The target is an Asp23/Gls24 family envelope stress response protein from Nocardiopsaceae.

Target sequence: MAAADGDPGEVARRLVREAERFPDVVELSSGGFGTLTTPVPGGRVLGVAVRDDSVEVGVVVRFGRPLPEIAAELRRGLTPVAGGRTVHVSVEDVVAGLRDGARTGG

Starting nanobody, numbered sequentially along the chain: EVQLAESGGGLVEPGGSLRLSCAASGRPVSEVIMGWGRQAPGKQRELVATITRRGTTLYVDSVKGRFTISRDNAKNTVYLQMNSLKPEDTAVYYCNAFETSGSGKNTESWGQGTQVTVSS

Predicted complex (target, then binder):
Amino acid sequence: MAAADGDPGEVARRLVREAERFPDVVELSSGGFGTLTTPVPGGRVLGVAVRDDSVEVGVVVRFGRPLPEIAAELRRGLTPVAGGRTVHVSVEDVVAGLRDGARTGG
Amino acid sequence: EVQLAESGGGLVEPGGSLRLSCAASGRPVSEVIMGWGRQAPGKQRELVATITRRGTTLYVDSVKGRFTISRDNAKNTVYLQMNSLKPEDTAVYYCNAFETSGSGKNTESWGQGTQVTVSS
């Protein structure tokens, strides 16, 4: 059965779940024009556009680490669940990191 | 594809101020994530400040309250206002652009740098 690897909706849902595990990722993003989405019955999976041989995953990340490093780590970590597709990571926005180390004790 | 040219560096006394400019071409500065990094002698380049496409400004802790990043979309230029300068701020300052595109690649560009020296 190859339905899971060929089902864009399932691939999209897995990519979202896996991306959300990364500490740098605050949320998935559909992009400035809302185009990074995958249609599914009853709606859309936001943040992932699944194509025949590639996927694009849009993310909002925390400020702090170099963006190319974050993107490369995401690409590497998402590839095993992309159903044989090339993964492209689009960093759509950057937001403030939450607490600094100086306030962790409080 | 973004081309960046910094200016405004120089020698300044501790407590002084400088304003750096970064003229960009190739892409509107409002469509990319712009920022400033710096590299002190013998150290790795570090990010200092970022301005997002939406205009949100973000800073590393060591410069918060002293540095302000801004942009002028009409001039396609990004600025770094540096106040209350300390000797520890001495570095080559580089303008940075991070572009993520529908072509599926992330591209980072750096300018040639402008020297800032904070010394008595």
């Amino acid at each position: 059965m190859a339905a899971a690897d060929g089902d864009p909706g399932e691939v999209a849902r897995r990519l979202v779940r896996e991306a959300e595990r990364f500490p740098d990722v605050v949320e998935l993003s559909s992009g400035g024009f809302g185009t990074l989405t995958t249609p599914v019955p009853g709606g859309r999976v936001l943040g992932v556009a699944v194509r025949d041989d590639s996927v694009e995953v849009g993310v909002v990340v925390r400020f702090g680490r170099p963006l190319p490093e974050i993107a490369a780590e995401l690409r590497r970590g998402l590839t095993p669940v992309a159903g044989g597709r090339t993964v492209h990571v689009s960093v759509e926005d950057v937001v403030a990191g939450l607490r600094d180390g100086a306030r962790t004790g409080g | 594809e973004v081309q960046l040219a910094e200016s405004g560096g120089g020698l300044v006394e501790p407590g002084g101020s400088l304003r750096l400019s970064c003229a960009a071409s190739g892409r509107p500065v409002s469509e990319v994530i712009m920022g400033w990094g710096r590299q002190a002698p013998g150290k790795q380049r570090e990010l200092v400040a970022t301005i997002t496409r939406r205009g949100t400004t973000l800073y590393v802790d060591s410069v918060k309250g002293r540095f302000t990043i801004s942009r002028d979309n009409a001039k396609n230029t990004v600025y770094l206002q540096m106040n209350s300068l300390k000797p520890e701020d001495t570095a080559v300052y580089y303008c940075n652009a991070f572009e993520t595109s529908g072509s599926g690649k992330n591209t980072e560009s750096w300018g040639q740098g402008t020297q800032v020296t904070v010394s008595s």

All structures here are computed, and every statement about binding is a prediction from a modeled interface, not a measurement.

## Variant 1: R53L/S101L/G104N

With R53L in CDR2 and S101L/G104N in CDR3, predicted binding is weaker. The binder's Arg53 forms a salt bridge with target Glu92 and a hydrogen bond to its backbone, and leucine can supply neither. The two CDR3 positions go from grazing the target to having no steady contact. Losing the arginine is the likeliest cause, though it is not tested alone.

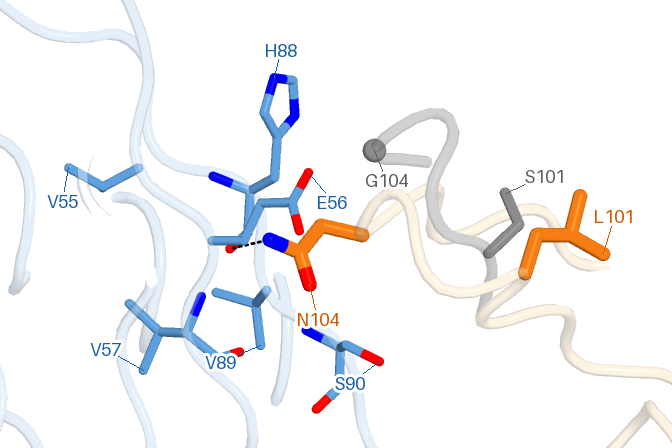
G104N and S101L near target Glu56 and His88, with old side chains gray, new ones orange and target residues blue. Each close-up shows one of several predicted models, with close polar atoms joined by dashes; the text follows the consensus of the predictions, so the two can differ.

## Variant 2: T100S/E108D

Shortening two CDR3 side chains with T100S/E108D is predicted to boost binding. Ser100 keeps the threonine's packing against target Ser90 and its hydrogen bond to the Val91 backbone, but no longer packs against Val91. Asp108 rests on target Pro68, as the glutamate does. These contacts do not explain the gain, and neither edit can be credited separately. This variant becomes the parent sequence.

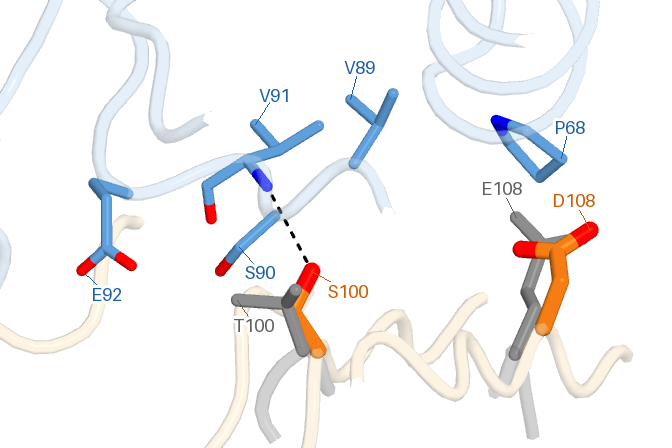
T100S and E108D with target Pro68, Ser90 and Val91.

## Variant 3: S100N

S100N, in CDR3, is predicted to diminish binding sharply. Like serine, the asparagine lies against target Ser90 and hydrogen-bonds to the Val91 backbone. The contacts offer no reason for so large a loss.

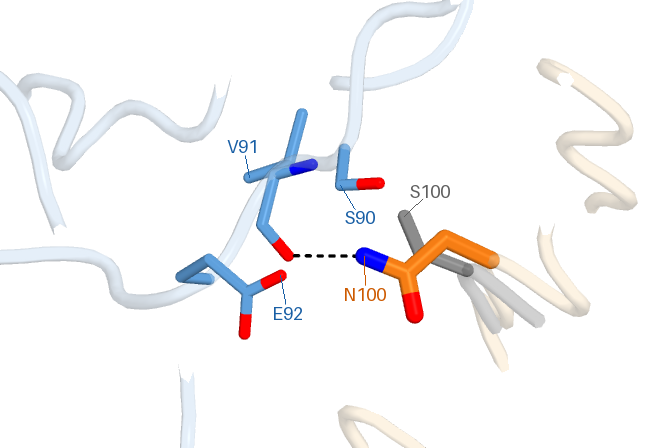
S100N beside target Ser90, Val91 and Glu92.

## Variant 4: S100D/S103D/D108S

The CDR3 edits S100D/S103D/D108S leave predicted binding about the same. Asp100 hydrogen-bonds to target Ser90 instead of the Val91 backbone, position 103 loses a backbone hydrogen bond to target His88, and Ser108 stays against target Pro68. Elsewhere, the binder's Arg53 gains a hydrogen bond to the Val91 backbone, while its Asn106 reaches target Ala71 and Arg75. Gains and losses may cancel, and the parent sequence stays unchanged.

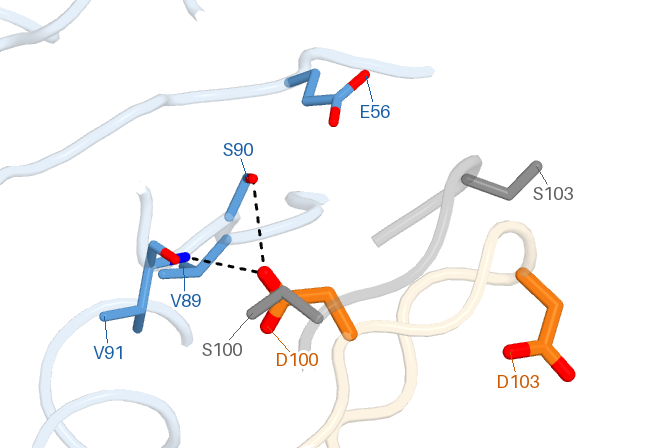
S100D and S103D with target Glu56 and Val89 to Val91.

## Variant 5: S100R

After S100R in CDR3, predicted binding is far weaker, and the complex cannot be modeled reliably. Serine sits directly against the target strand at Ser90 and Val91, where a long, charged side chain plausibly has too little room.

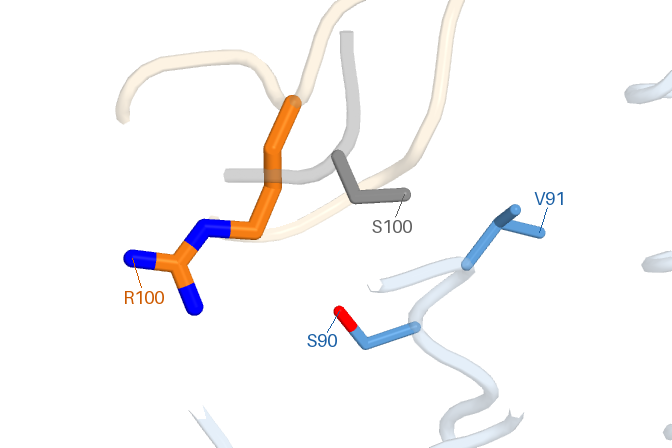
S100R overlaid on the earlier design's pose, beside target Ser90 and Val91.

## Variant 6: F98Y/N106D/T107S

Predicted binding is stronger with F98Y/N106D/T107S, all in CDR3. Tyr98 preserves the phenylalanine's packing against target Leu67, Pro68 and Val91, and position 107 has no steady contact before or after. Position 106 trades a hydrogen bond to the target's Val89 backbone for a salt bridge with Arg75 on the target helix. That charge pair is the most visible improvement, although this variant does not isolate it. All three edits enter the parent sequence.

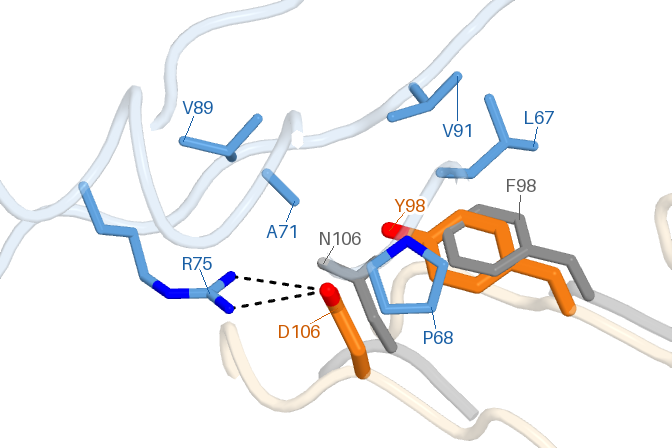
F98Y and N106D with target Leu67, Pro68, Arg75 and Val91.

## Variant 7: Y98F/S100F/S103Y

Y98F/S100F/S103Y, again in CDR3, is predicted to diminish binding greatly, and no dependable pose emerges. Phenylalanine at 98 has already fitted against target Leu67, Pro68 and Val91, and Ser103 has no steady contact to lose. Suspicion therefore falls mainly on the ring that replaces Ser100 against the target strand, though the edits are not separated.

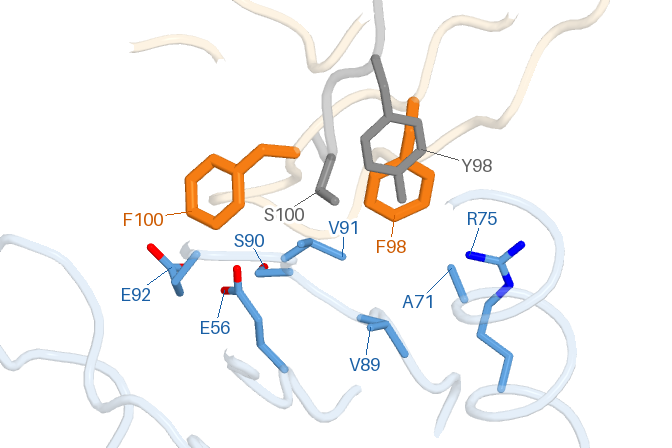
Y98F and S100F near target Ala71 and Val89 to Glu92.

## Variant 8: L58Y

With L58Y in CDR2, predicted binding is much weaker and the binder's placement becomes uncertain. Leu58 packs among target Phe63, Val94, Val95 and Ala96. That patch is hydrophobic, but it may be too confined for a rigid aromatic ring.

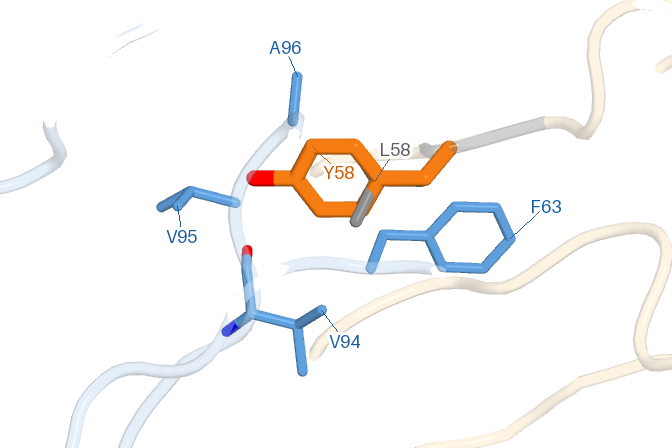
L58Y superimposed on the earlier design's pose, with target Phe63, Val94, Val95 and Ala96.

## Variant 9: S100N

S100N, now in the CDR3 that carries Tyr98 and Asp106, again makes predicted binding far weaker. The asparagine keeps serine's contacts, adds a hydrogen bond to target Ser90 and packs against target Val91. The loss remains unexplained, and shows that extra contacts need not mean a better prediction.

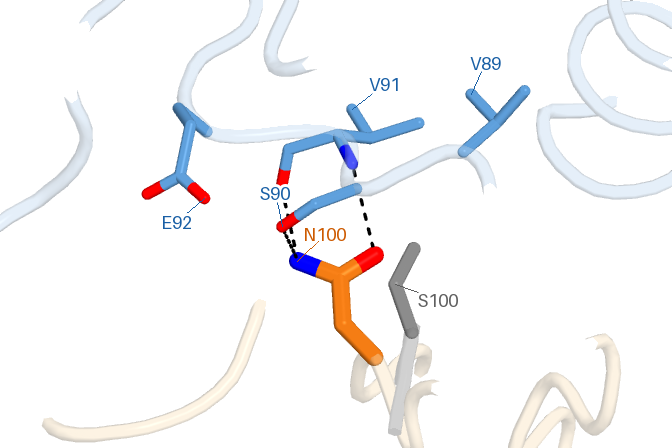
S100N alongside target Val89 to Glu92.

## Variant 10: R54Q/Y98W/S100G

Combining R54Q in CDR2 with Y98W/S100G in CDR3 is predicted to diminish binding severely. Position 54 only brushes target Asp93 either way. Trp98 retains the tyrosine's contacts and extends to target Ala71, while Gly100 makes backbone hydrogen bonds with target Ser90 and Val91 but loses side-chain packing. A looser loop or an oversized ring could be responsible, and the contacts cannot say which.

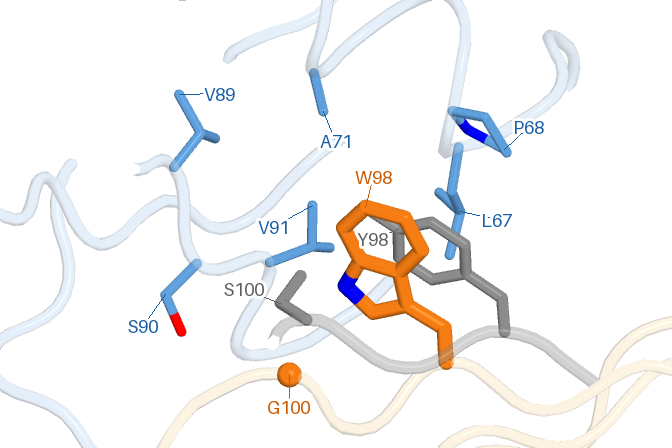
Y98W and S100G with target Leu67, Pro68, Ala71, Ser90 and Val91.

## Variant 11: T50W

Predicted binding is far weaker with T50W in CDR2, and modeling finds no convincing complex. The compact Thr50 packs against target Phe63. Tryptophan's double ring probably takes more space than this contact allows.

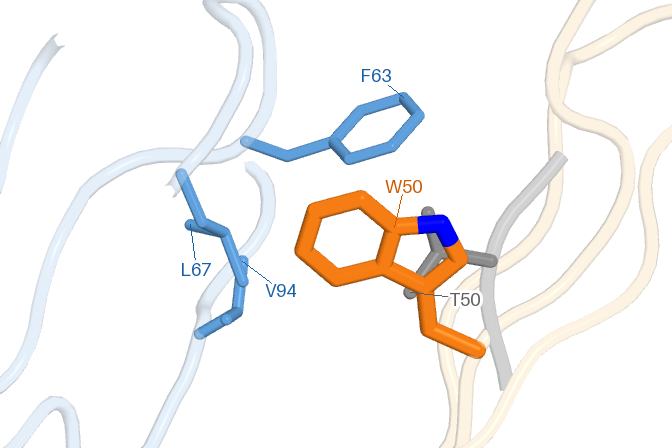
T50W near target Phe63, Leu67 and Val94.

## Variant 12: R53Q/L58W/D106Q

R53Q/L58W in CDR2 together with D106Q in CDR3 is predicted to diminish binding steeply, leaving no reliable pose. The glutamines remove the charges that pair with target Glu92 and Arg75. Tryptophan also puts a large ring at the target's Phe63 patch, where tyrosine fares poorly. Any of these changes could contribute.

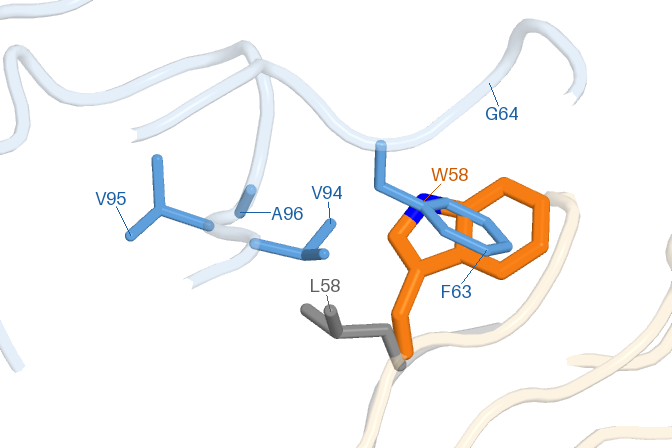
L58W placed on the earlier design's pose, among target Phe63 and Val94 to Ala96.

## Variant 13: E31R/M34L/S100V

With E31R/M34L in CDR1 and S100V in CDR3, predicted binding is much weaker and the pose is unresolved. Neither CDR1 position steadily touches the target in the parent sequence. Valine lacks serine's hydroxyl, which may matter beside the backbone of target Val91, but indirect effects from CDR1 cannot be excluded.

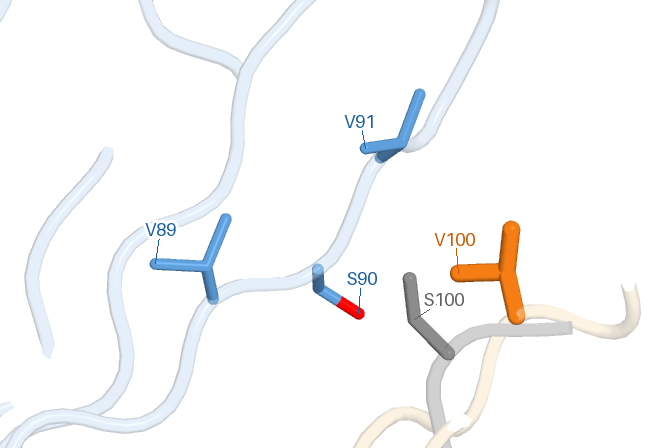
S100V next to target Val89, Ser90 and Val91.

## Variant 14: R54M/Y98R

R54M in CDR2 plus Y98R in CDR3 yields far weaker predicted binding, with no trustworthy pose. Arg54 has little contact with target Asp93 to give up. The likelier problem is replacing the Tyr98 ring with a flexible, charged chain against the target's nonpolar Leu67, Pro68 and Val91.

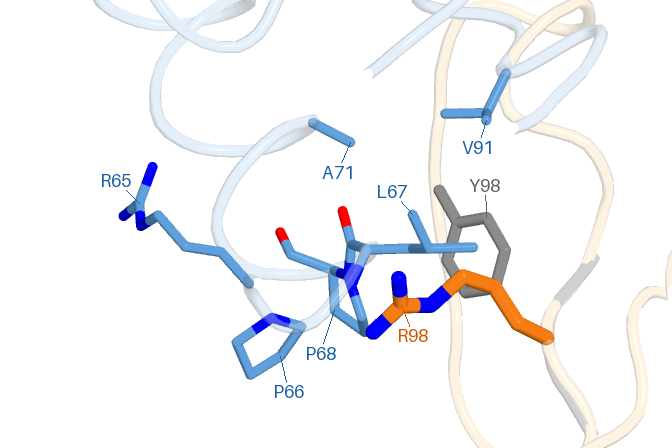
Y98R overlaid on the earlier design's pose, near target Leu67, Pro68 and Val91.

## Variant 15: D106N

Reverting one CDR3 position with D106N is predicted to diminish binding. The salt bridge with target Arg75 disappears, and the asparagine only skims target Ala71 and Val89. Because the two side chains are nearly the same shape, this single edit points to the negative charge as useful, and supports a role for Asp106 in the gain of variant 6.

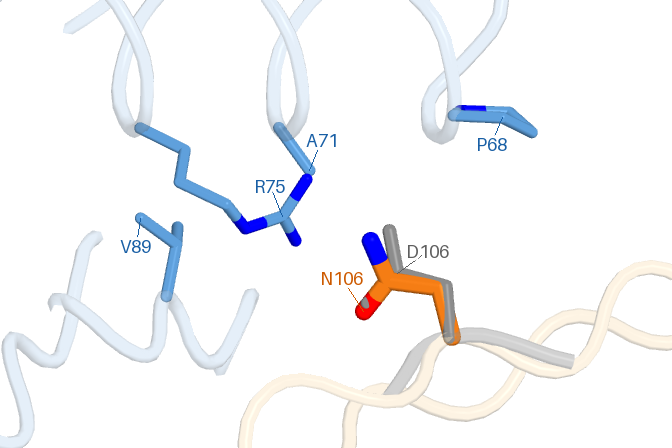
D106N with target Ala71, Arg75 and Val89.

## Variant 16: L58A

L58A, in CDR2, is predicted to boost binding. Alanine still touches target Phe63 and Val95 but gives up Val94 and Ala96. Meanwhile, the binder's Ile33 gains packing against target Val91, and its Thr52 packs against and hydrogen-bonds to target Asp93, while its Arg53 loses the hydrogen bond to the Glu92 backbone. The smaller side chain seems to let neighboring residues settle more favorably. L58A joins the parent sequence.

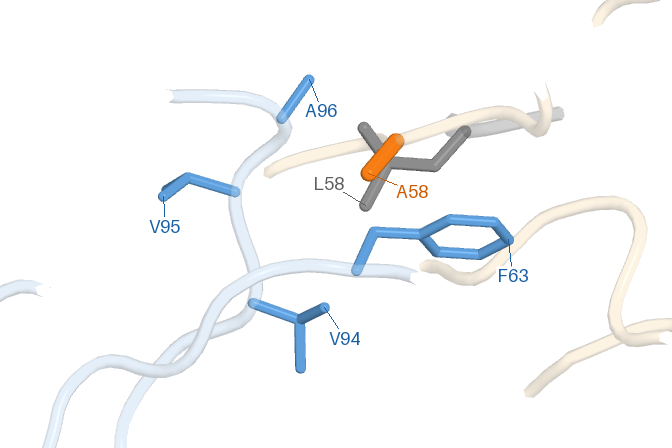
L58A facing target Phe63, Val94, Val95 and Ala96.

## Variant 17: T50Y/T56S/Y59K

Predicted binding is weaker with the CDR2 edits T50Y/T56S/Y59K. Tyr50 reaches target Leu67 as well as Phe63, and the binder's framework Leu47 picks up target Arg65. Position 59 remains marginal to the interface. At target Asp93, however, Ser56 keeps the threonine's hydrogen bond but not its packing, and the binder's Thr52 loses its hydrogen bond. A poorer hold on Asp93 may outweigh the added packing, though no edit is isolated.

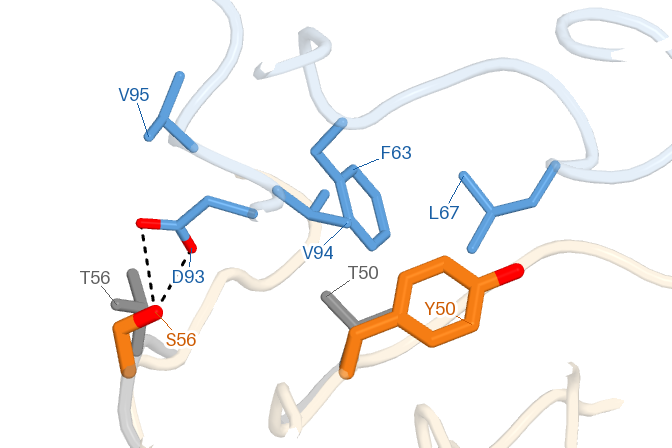
T50Y and T56S with target Phe63, Leu67 and Asp93.

## Variant 18: Y98I

Y98I in CDR3 is predicted to diminish binding drastically, and the binder has no well-defined pose. Isoleucine is hydrophobic, so that property alone appears insufficient here. A flat ring probably spans target Leu67, Pro68 and Val91 in a way that a shorter, branched chain cannot.

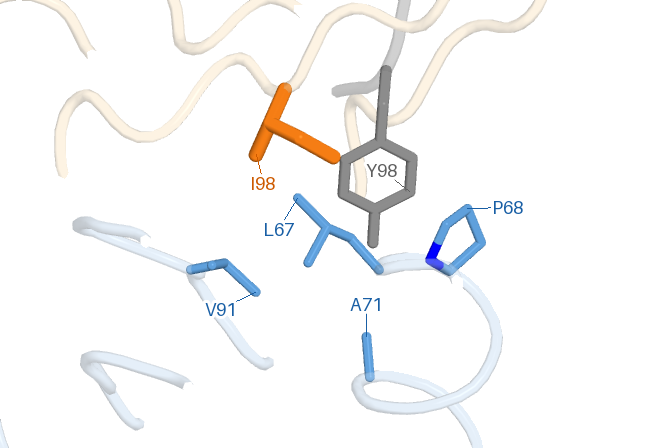
Y98I with target Leu67, Pro68, Ala71 and Val91.

## Variant 19: A58R

With A58R in CDR2, predicted binding is far weaker, and no credible complex is modeled. Arginine brings length and charge to where alanine meets target Phe63 and Val95. The result fits the inference that this site prefers a small nonpolar side chain.

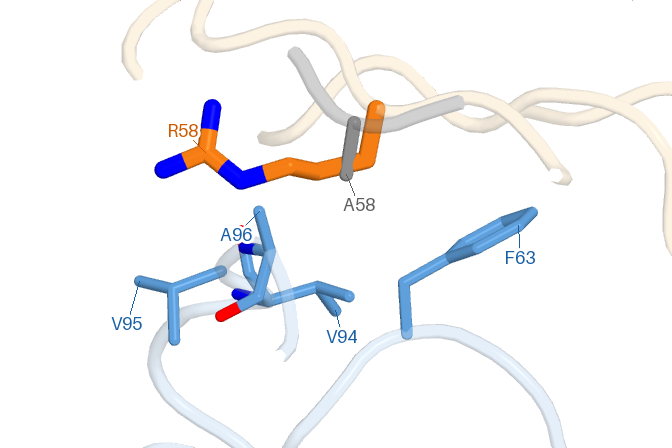
A58R superimposed on the earlier design's pose, near target Phe63 and Val94 to Ala96.

## What the predictions favor

The best design is variant 16, which carries L58A/F98Y/T100S/N106D/T107S/E108D. Its modeled interface is confident, and its predicted binding is far stronger than the starting nanobody's.

Final sequence: EVQLAESGGGLVEPGGSLRLSCAASGRPVSEVIMGWGRQAPGKQRELVATITRRGTTAYVDSVKGRFTISRDNAKNTVYLQMNSLKPEDTAVYYCNAYESSGSGKDSDSWGQGTQVTVSS

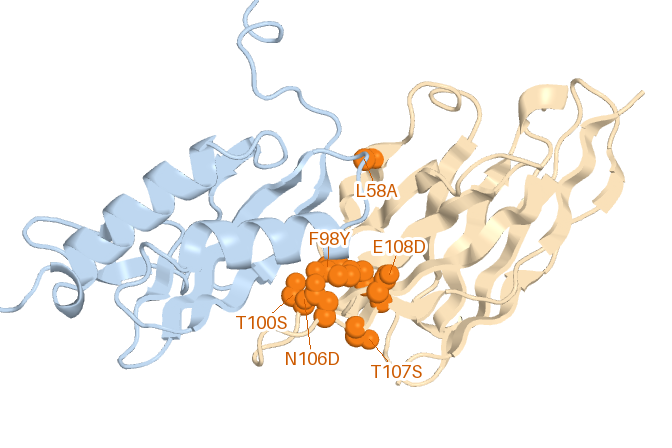
The final complex, with the target pale blue, the binder pale orange and side chains that differ from the start as orange spheres.

The predictions favor covering two nonpolar areas of the target. Leu67, Pro68 and Val91 take a tyrosine or phenylalanine at binder position 98, supported by the binder's Ile33 and Asp108. Isoleucine at 98 is strongly disfavored, as are the combinations containing arginine or tryptophan there. Target Phe63 is met by the binder's Leu47, Thr50, Ala58 and Val60, and this area suits compact side chains. Alanine outperforms leucine at 58, while large rings at 50 or 58 and arginine at 58 are best avoided.

Polar contacts complete the modeled interface. An aspartate at binder position 106 pairs with target Arg75 and is the best-supported charge. The binder's Arg53 pairs with target Glu92, and its Thr52 and Thr56 hydrogen-bond to target Asp93. These look worth keeping, although positions 53 and 56 are edited only in combinations and 52 not at all.

Binder position 100 lies along the target's Val89 to Val91 strand, and in the final model its serine hydrogen-bonds to the Val89 backbone. Threonine is workable there and aspartate is tolerated in one combination, but asparagine and arginine each fare very poorly alone, as do the combinations with glycine, valine or phenylalanine. Size alone does not account for that pattern, and serine is the choice the predictions support best.